# Designing an antibody Fv against a Nioella Lrp/AsnC domain

Target, an Lrp/AsnC ligand binding domain-containing protein from Nioella: MMQTVFVQIRCKPGTTYDVAFAIVLKEIHAELYSTSGEYDLLVKLIIPKGDDIGRYINDAFRDVDGIERTLTTLTFKAF

Starting Fv: VH: QITLKESGPTLVKPTQTLTLTCTFSGFGQSFESAGPSWIRQPPGKALEWLASIEKGDEKEYNPSLKSRLTVTKDTSKNQVVLTMTNMDPVDTATYYCAREVRNILPYWGQGTLVTVSS VL: DIQMTQSPSSLSTSVGDRVTITCRASQDISKNLAWYQQKPGKAPKLLIYDATKLRSGVASRFSGSGSGTDFTFTISSLQPEDVATYFCQQTLSNPPTFGQGTKLEIK

Predicted complex (target, then binder):
């Protein structure tokens, strides 16, 4: 069984496209968008239930340069 | 988890048509993603790109081989099929399918050796 | 088509040595260059993209430099598991084209 998690990423100035491309090369995302506002990217992740979500996300993004911070949103039910 | 696997014959006679299938899964969606591409490597020689399926199912072919190549995609089966006509012993190579992103090849199948001989 | 010329064609050195491999493009490709490692009987593995950017999960002893037409791939301290053939590839335009490869061995 899988669960959906969204991660908003704030990138260092001038690095947003480099960060996006690094994520694309890792193929960990289901969907990836550039966004306006406080964050620069929105990533949809599909994670196996039972996995440690925090560890999964940390491992997924650990070596991607240019990330200043992330905001993770868990989901419970799709309508 | 991205996977790619090539399947098809390992022996083809000269003049015959080669048909190879790439079965793939686990591709993320992005504005810079393309479908699987085909690359070959003759024994001991350089890699040679053959064809790719771009976003929107537009096909691109190596100009030197374009008259012999056809690529089709079946998204319902997660398969891409390469057809190469009029095979010759010089076409003996390991054939790979790979995930292509902006002409970069981050993920490859294990490859299949195709031998062309009488 | 953009031709990629790679040198040397083969190299034999000792564990711990610094390894340098060069790649030259027949025209300006800016930083649109990738480096791959291929071990015998295996598919190529992407190490470096955009000339200098290390793919995630790749050891830090690997590096790339250059822009325009001249590019360099370096292994700072050769390890036994680095025995392989290394290829450059231009990523600027279709058809993507590859260097002839450099076979790296340990003495």
């Amino acid at each position: 069984m899988m669960q959906t998690v969204f991660v908003q990423i704030r990138c260092k100035p001038g690095t947003t496209y480099d960060v996006a491309f690094a994520i694309v090369l890792k193929e960990i995302h289901a969907e990836l968008y550039s966004t306006s506002g406080e964050y620069d990217l929105l990533v949809k992740l599909i994670i196996p239930k039972g996995d440690d979500i925090g560890r999964y996300i940390n491992d997924a993004f650990r070596d991607v340069d240019g990330i200043e911070r992330t905001l993770t949103t868990l989901t419970f039910k799709a309508f | 988890q991205i996977t790619l696997k090539e399947s098809g014959p390992t022996l083809v006679k000269p003049t015959q048509t080669l048909t190879l299938t790439c079965t793939f899964s686990g591709f993320g969606q992005s504005f810079e993603s393309a479908g699987p591409s085909w690359i070959r490597q003759p024994p001991g020689k350089a890699l040679e790109w053959l064809a790719s399926i771009e976003k929107g199912d537009e096909k691109e072919y190596n100009p030197s081989l374009k008259s012999r190549l056809t690529v089709t995609k079946d998204t319902s089966k997660n398969q891409v099929v390469l057809t190469m006509t009029n095979m010759d012993p010089v076409d003996t190579a390991t054939y790979y399918c790979a995930r292509e992103v902006r002409n970069i090849l981050p993920y490859w199948g294990q490859g299949t050796l195709v031998t062309v001989s009488s | 088509d953009i031709q990629m010329t790679q040198s040397p064609s083969s190299l034999s050195t000792s564990v711990g040595d610094r390894v340098t491999i060069t790649c030259r493009a027949s025209q300006d490709i800016s930083k649109n260059l990738a480096w791959y490692q291929q071990k015998p009987g295996k598919a190529p593995k992407l190490l470096i993209y955009d000339a200098t950017k290390l793919r995630s999960g790749v050891a830090s002893r690997f590096s790339g430099s250059g822009s325009g037409t001249d590019f360099t791939f370096t292994i700072s301290s050769l390890q036994p598991e680095d025995v392989a053939t290394y290829f450059c590839q231009q990523t600027l335009s279709n058809p993507p084209t590859f260097g002839q490869g450099t076979k790296l061995e340990i003495k």

The site centres on a target helix carrying D18, F21, A22, V24, L25 and K26. It continues through loop residues E27, I28 and H29 to strand residue A30, with D63 on a separate loop. In the starting design, CDR-H3 and VL cover the helix, while CDR-H1 follows the loop after it.

All structures and outcomes here come from a computational model, and none from an assay. Each trial is compared with the parent, the best design so far. Binder residues are marked VH or VL and numbered sequentially along each chain.

## The helix face and its edges

Trial 1 makes VH S33F + VL S56R. VH S33 grazes target V24, and VL S56 lies against target K26 and D63. The pair is predicted to diminish binding. The model cannot place the variant reliably, so crowding by the larger side chains is only a guess.

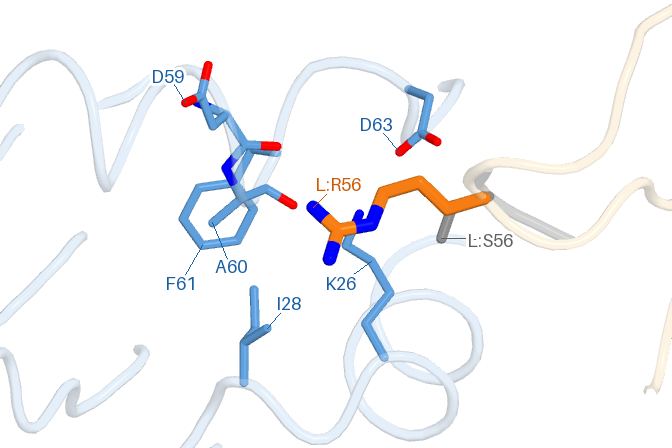
VL S56R, overlaid on the parent's pose near target K26 and D63, with the old side chain gray, the new one orange and target residues blue. The close-ups each come from a single predicted structure, whose polar contacts are dashed; the text follows the consensus of the predictions, so the two can differ.

In trial 2, VH F27R + I104D + Y107S replaces three large hydrophobic residues. VH F27 brushes target E27, VH I104 meets target F21, and VH Y107 rests on target K26 and E27 while hydrogen bonding to the backbone of L25 and K26. By the model, this variant is less likely to bind. No dependable structure emerges, but serine probably cannot match tyrosine's reach, and aspartate is a poor partner for an aromatic face.

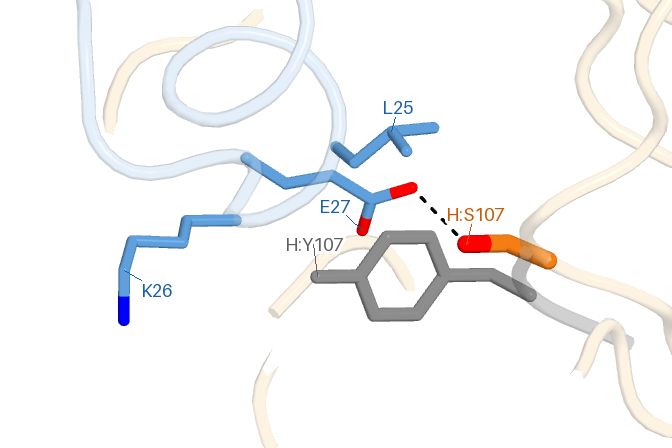
VH Y107S beside target L25, K26 and E27.

Trial 3 combines VH R99G + VL R55H + VL S56D. VH R99 forms a salt bridge with target E27, VL R55 skims target L25, and VL S56 contacts target K26 and D63. Predicted binding diminishes sharply, and the geometry is unresolved. Placing an acid beside target D63 is one possible cause.

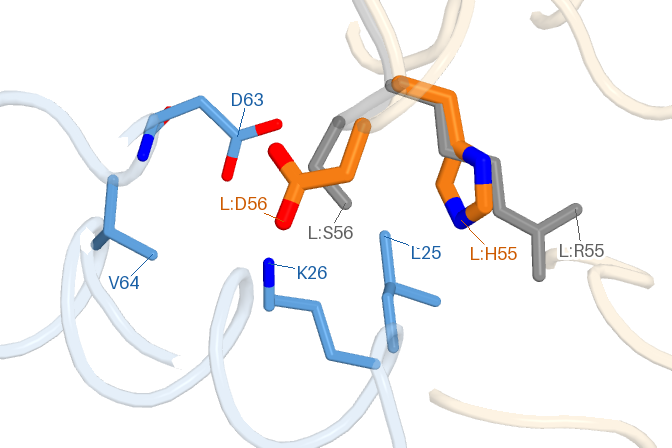
VL S56D + R55H, overlaid on the parent's pose near target L25, K26 and D63.

Trial 4, VH R102D + I104V, alters two residues that lean on target F21. The variant is far less likely to bind, by the model, and has no trustworthy pose. Shortening both side chains may uncover the ring, and the new acid may be unwelcome a helical turn from target D18.

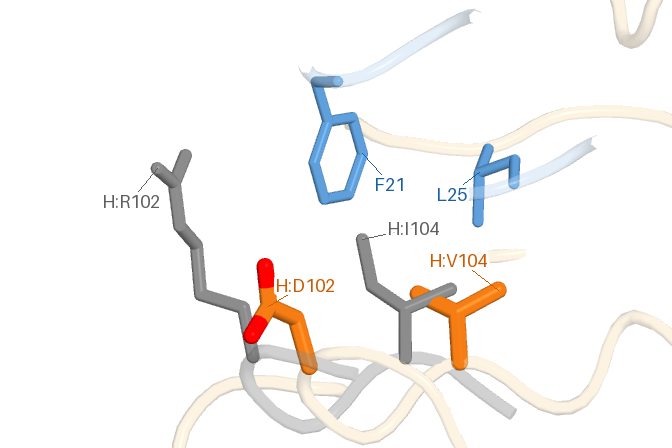
VH R102D + I104V with target F21 and L25.

## CDR-H1 and the rim of the site

Trial 5 introduces VH G28K + Q29R + D57N. Backbone hydrogen bonds link VH G28 to target E27 and VH Q29 to target H29 and A30, while VH D57 has no consistent contact. Predicted binding is essentially unchanged, and the parent stays. VH R29 now forms a salt bridge with target E27 and lies against H29, but VH K28 only skims the surface. The old backbone bonds disappear, as does one from VL G57 to target D63, so gains and losses may cancel.

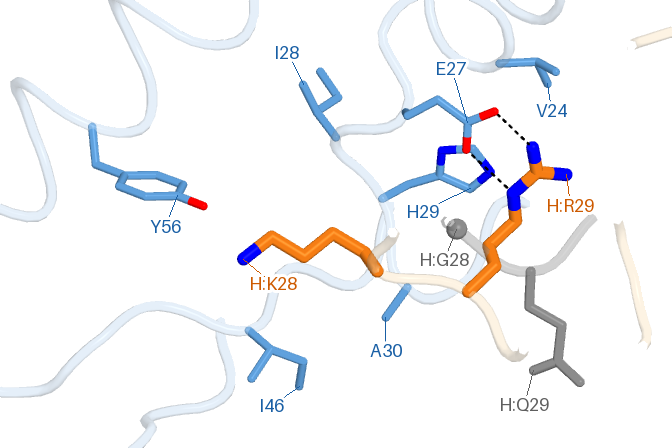
VH G28K + Q29R near target E27, H29 and A30, with the parent overlaid on the new pose.

Trial 6 is VH S33Y + VH R102L + VL K53Y. The old residues respectively graze target V24, rest on target F21 and form a salt bridge with target D18. These mutations are predicted to diminish binding. The new contacts are uncertain, although tyrosine cannot preserve the charge pair.

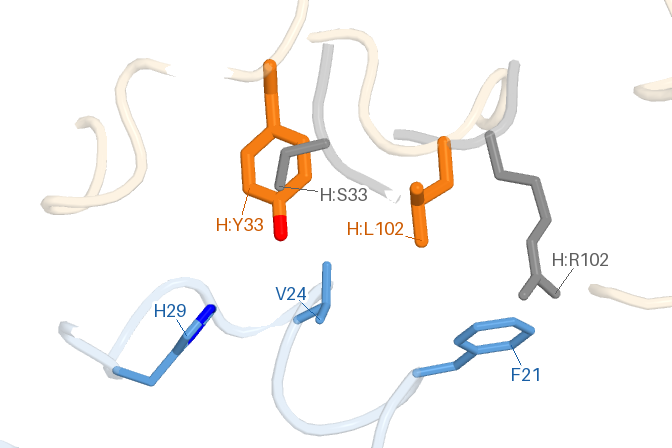
VH R102L + S33Y with target F21, V24 and H29.

In trial 7, VH E32R + VH P106A + VL S56R changes a glancing contact with target F21, a proline against target L25 and the serine beside target K26 and D63. The model rates binding much less likely and settles on no clear arrangement. Losing proline could both loosen CDR-H3 and expose the leucine.

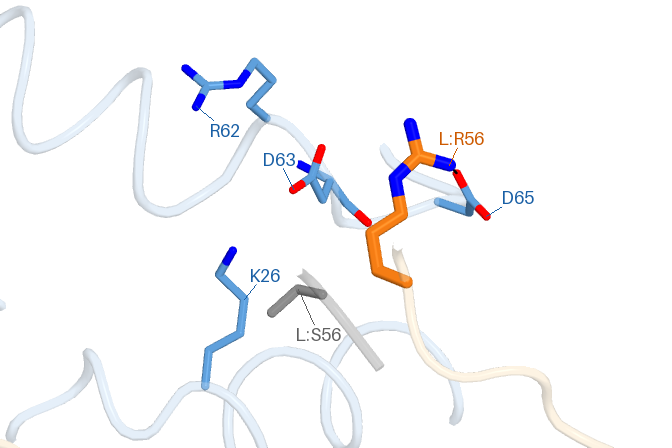
VL S56R among target K26, R62, D63 and D65.

Trial 8 makes VH F27S + VH E32I + VL S56N. The VH residues lightly touch target E27 and F21 respectively, and VL S56 meets target K26 and D63. Binding is predicted to diminish, with no reliable structure to explain why. Every variant replacing VL S56 has lost so far, though always alongside other mutations.

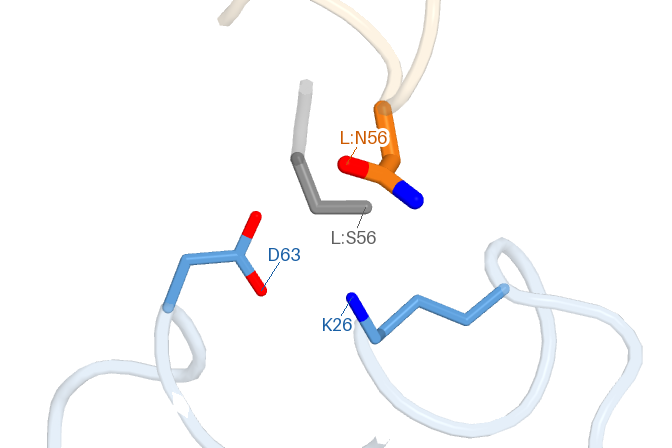
VL S56N beside target K26 and D63.

Trial 9, VH G28P + Q29R + R99D, changes the two residues with backbone bonds to target E27, H29 and A30, along with the arginine paired with target E27. It is predicted to boost binding greatly and becomes the parent. VH P28 fits against target E27, I28 and H29. VH R29 takes over the salt bridge, hydrogen bonds to target H29 and touches A30. Proline may stiffen the loop in a useful shape, and removing VH R99 may leave target E27 free for the new arginine. VH D99 itself sits close to that glutamate, a like-charge contact that does not explain the gain.

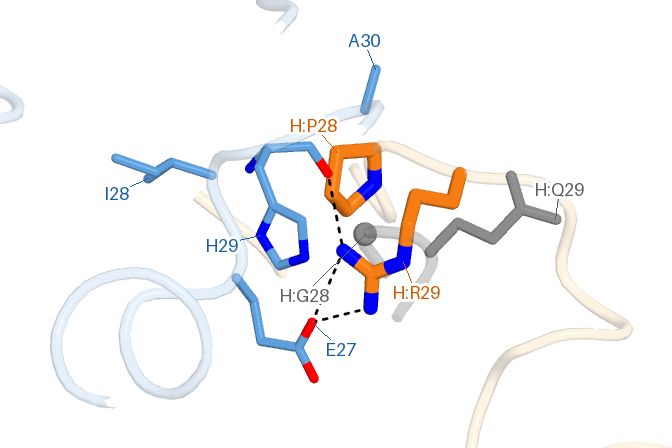
VH Q29R + G28P along target E27 to A30, with the former parent overlaid on the new pose.

Trial 10 tests VH P28Y + VH Y107Q + VL S56P. VH P28 lines target E27 to H29, VH Y107 holds target K26 and E27, and VL S56 now touches target D63 and V64. By the model, the result is far less likely to bind. Its placement is uncertain, plausibly because three parts of the interface are disturbed at once.

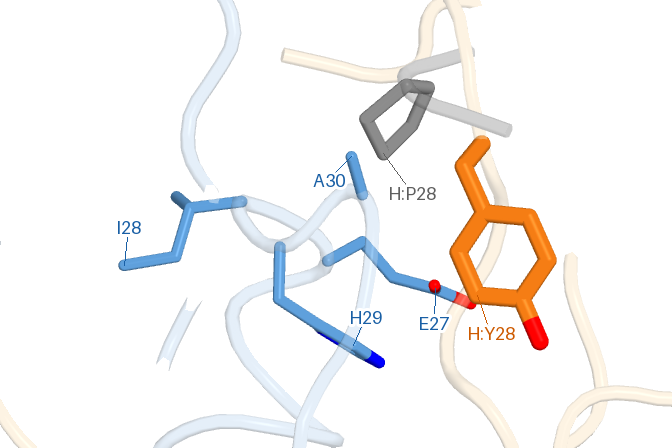
VH P28Y, overlaid on the parent's pose along target E27 to A30.

Trial 11 makes VH R29Q + VH D99R + VL L92Y. VH R29 engages target E27, H29 and A30, VH D99 adjoins target E27, and VL L92 has no lasting contact. Predicted binding diminishes steeply. VH R99 regains its salt bridge, but VH Q29 keeps only a bond to the backbone of target H29, and VL Y92 finds no partner. The bridge seems better supplied from VH position 29, and VH P28 appears insufficient alone.

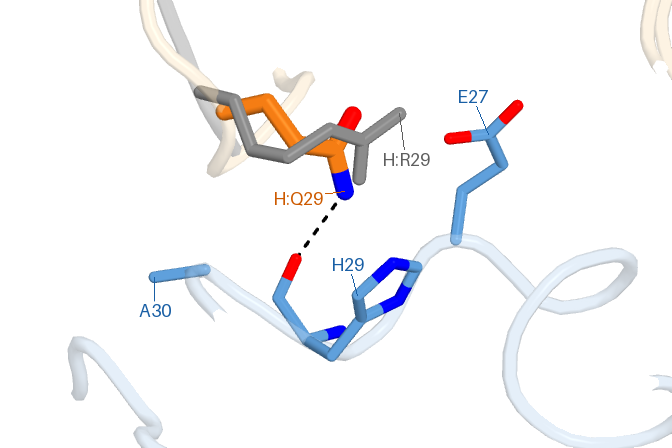
VH R29Q with target E27, H29 and A30.

## CDR-L2, CDR-H3 and their neighbours

Trial 12 pairs VH A34L + VL R55F. VH A34 has no regular contact, while VL R55 hydrogen bonds to the backbone of target L25. The variant is more likely to bind, by the model, and both mutations carry forward. VL F55 lies against target L25 and K26, VL L46 also reaches that leucine, and VH L34 just brushes target E27. Better hydrophobic cover may outweigh the lost hydrogen bonds, which include those from VH R29 to target H29.

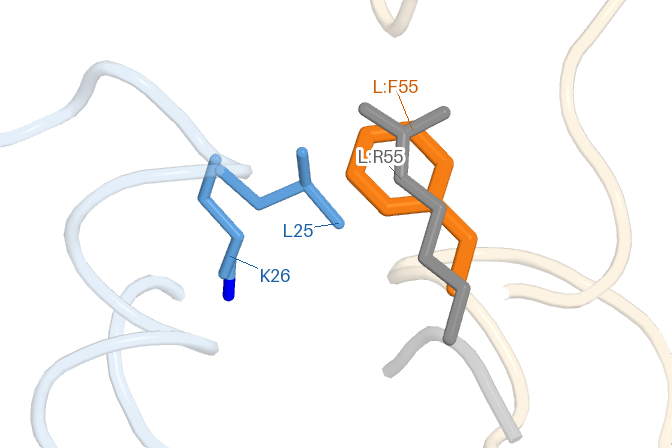
VL R55F beside target L25 and K26.

Trial 13, VH R29Q + D99R + N103G, replaces the arginine and aspartate next to target E27, plus an asparagine without steady contacts. The model predicts greatly diminished binding. VH Q29 hydrogen bonds to target E27 and H29, and VH R99 forms the salt bridge, yet some packing against target L25, K26 and A30 is lost. As in trial 11, the arginine's position appears to matter.

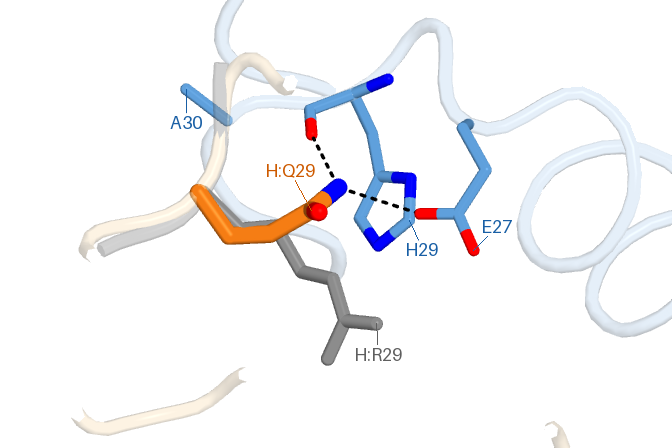
VH R29Q near target E27, H29 and A30.

In trial 14, VH R29Y + V101M changes the partner of target E27 and a valine seated on target F21 and L25. Binding becomes far less likely, by the model, and the contacts cannot be read with confidence. Tyrosine forfeits the salt bridge, and methionine may be too long for the valine's space.

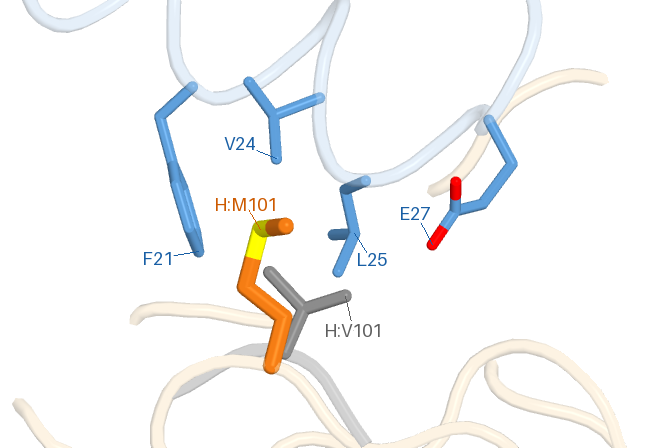
VH V101M, overlaid on the parent's pose near target F21, V24 and L25.

Trial 15 makes VH S30K + E100D + I104V. Of these, only VH I104 consistently touches the target, at F21 and L25. The set is predicted to boost binding and becomes the parent. VH V104 keeps both contacts and VH V101 regains target V24, while VH K30 and D100 have no steady partners. A subtle reseating of CDR-H3 may help, though VL L46 leaves target L25 and VL D50 approaches the like-charged target D18. Since valine is tolerated here, VH R102D looks the likelier culprit in trial 4.

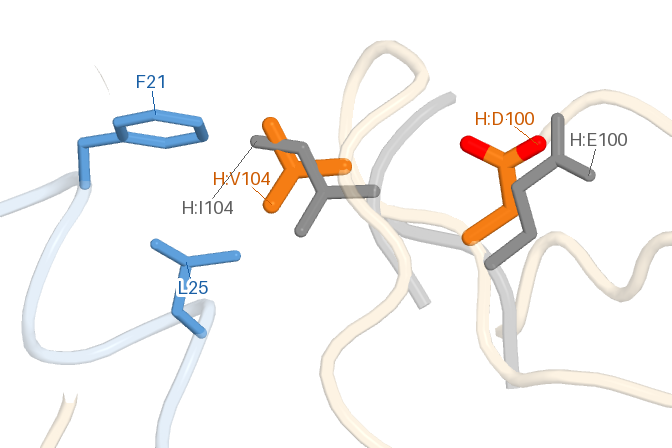
VH I104V + E100D with target F21 and L25.

Trial 16, VH F27E + R102M, replaces residues resting on target E27 and F21 respectively. It is predicted to diminish binding severely. VH M102 still meets target F21, but the new glutamate makes no stable contact, and VH P28 loses touch with target E27. Repulsion between the glutamates is plausible, and losing the arginine's charge may also count.

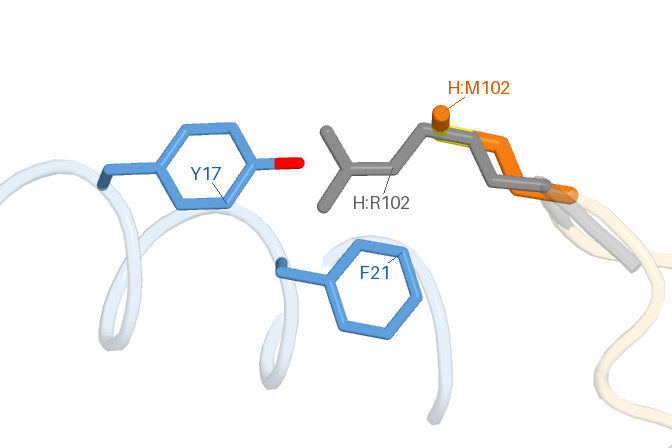
VH R102M beside target Y17 and F21.

## The interface as a whole

The best design comes from trial 15 and is far more likely to bind than the start, by the model, with a confidently predicted interface. It carries VH G28P + Q29R + S30K + A34L + R99D + E100D + I104V and VL R55F.

Final Fv: VH: QITLKESGPTLVKPTQTLTLTCTFSGFPRKFESLGPSWIRQPPGKALEWLASIEKGDEKEYNPSLKSRLTVTKDTSKNQVVLTMTNMDPVDTATYYCADDVRNVLPYWGQGTLVTVSS VL: DIQMTQSPSSLSTSVGDRVTITCRASQDISKNLAWYQQKPGKAPKLLIYDATKLFSGVASRFSGSGSGTDFTFTISSLQPEDVATYFCQQTLSNPPTFGQGTKLEIK

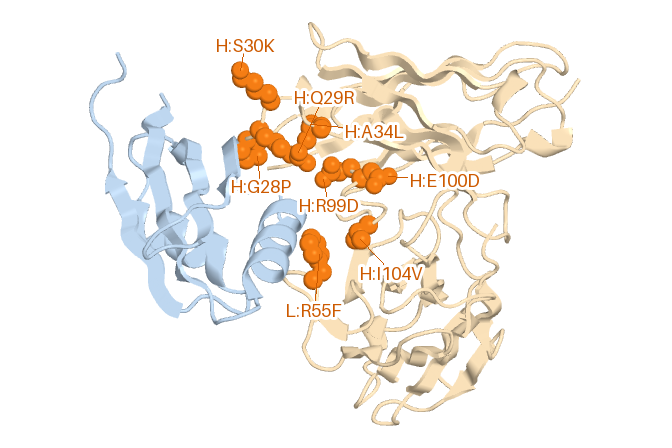
The final complex, with the target pale blue, the binder pale orange and side chains that differ from the start as orange spheres.

At the target's E27 to A30 stretch, the predictions favor VH P28, R29 and D99 as a set: a rigid proline against the loop, with the salt bridge coming from CDR-H1. Aromatic VH F27 and Y107 also contact target E27, and the tyrosine bonds to the backbone of target K26.

Over target F21 and L25, they favor compact hydrophobic residues at VH 101, 104 and 106, aromatic rings at VL 49 and 55, and arginine at VH 102. At the edges, they favor keeping positive VL K53 beside target D18 and small VL S56 and G57 beside target D63.

The predictions argue against returning the arginine from VH 29 to 99, placing acids at VH 27, 102 or 104, and replacing VH Y107 or VL S56. Because every trial combines mutations, each preference at a single position remains an inference.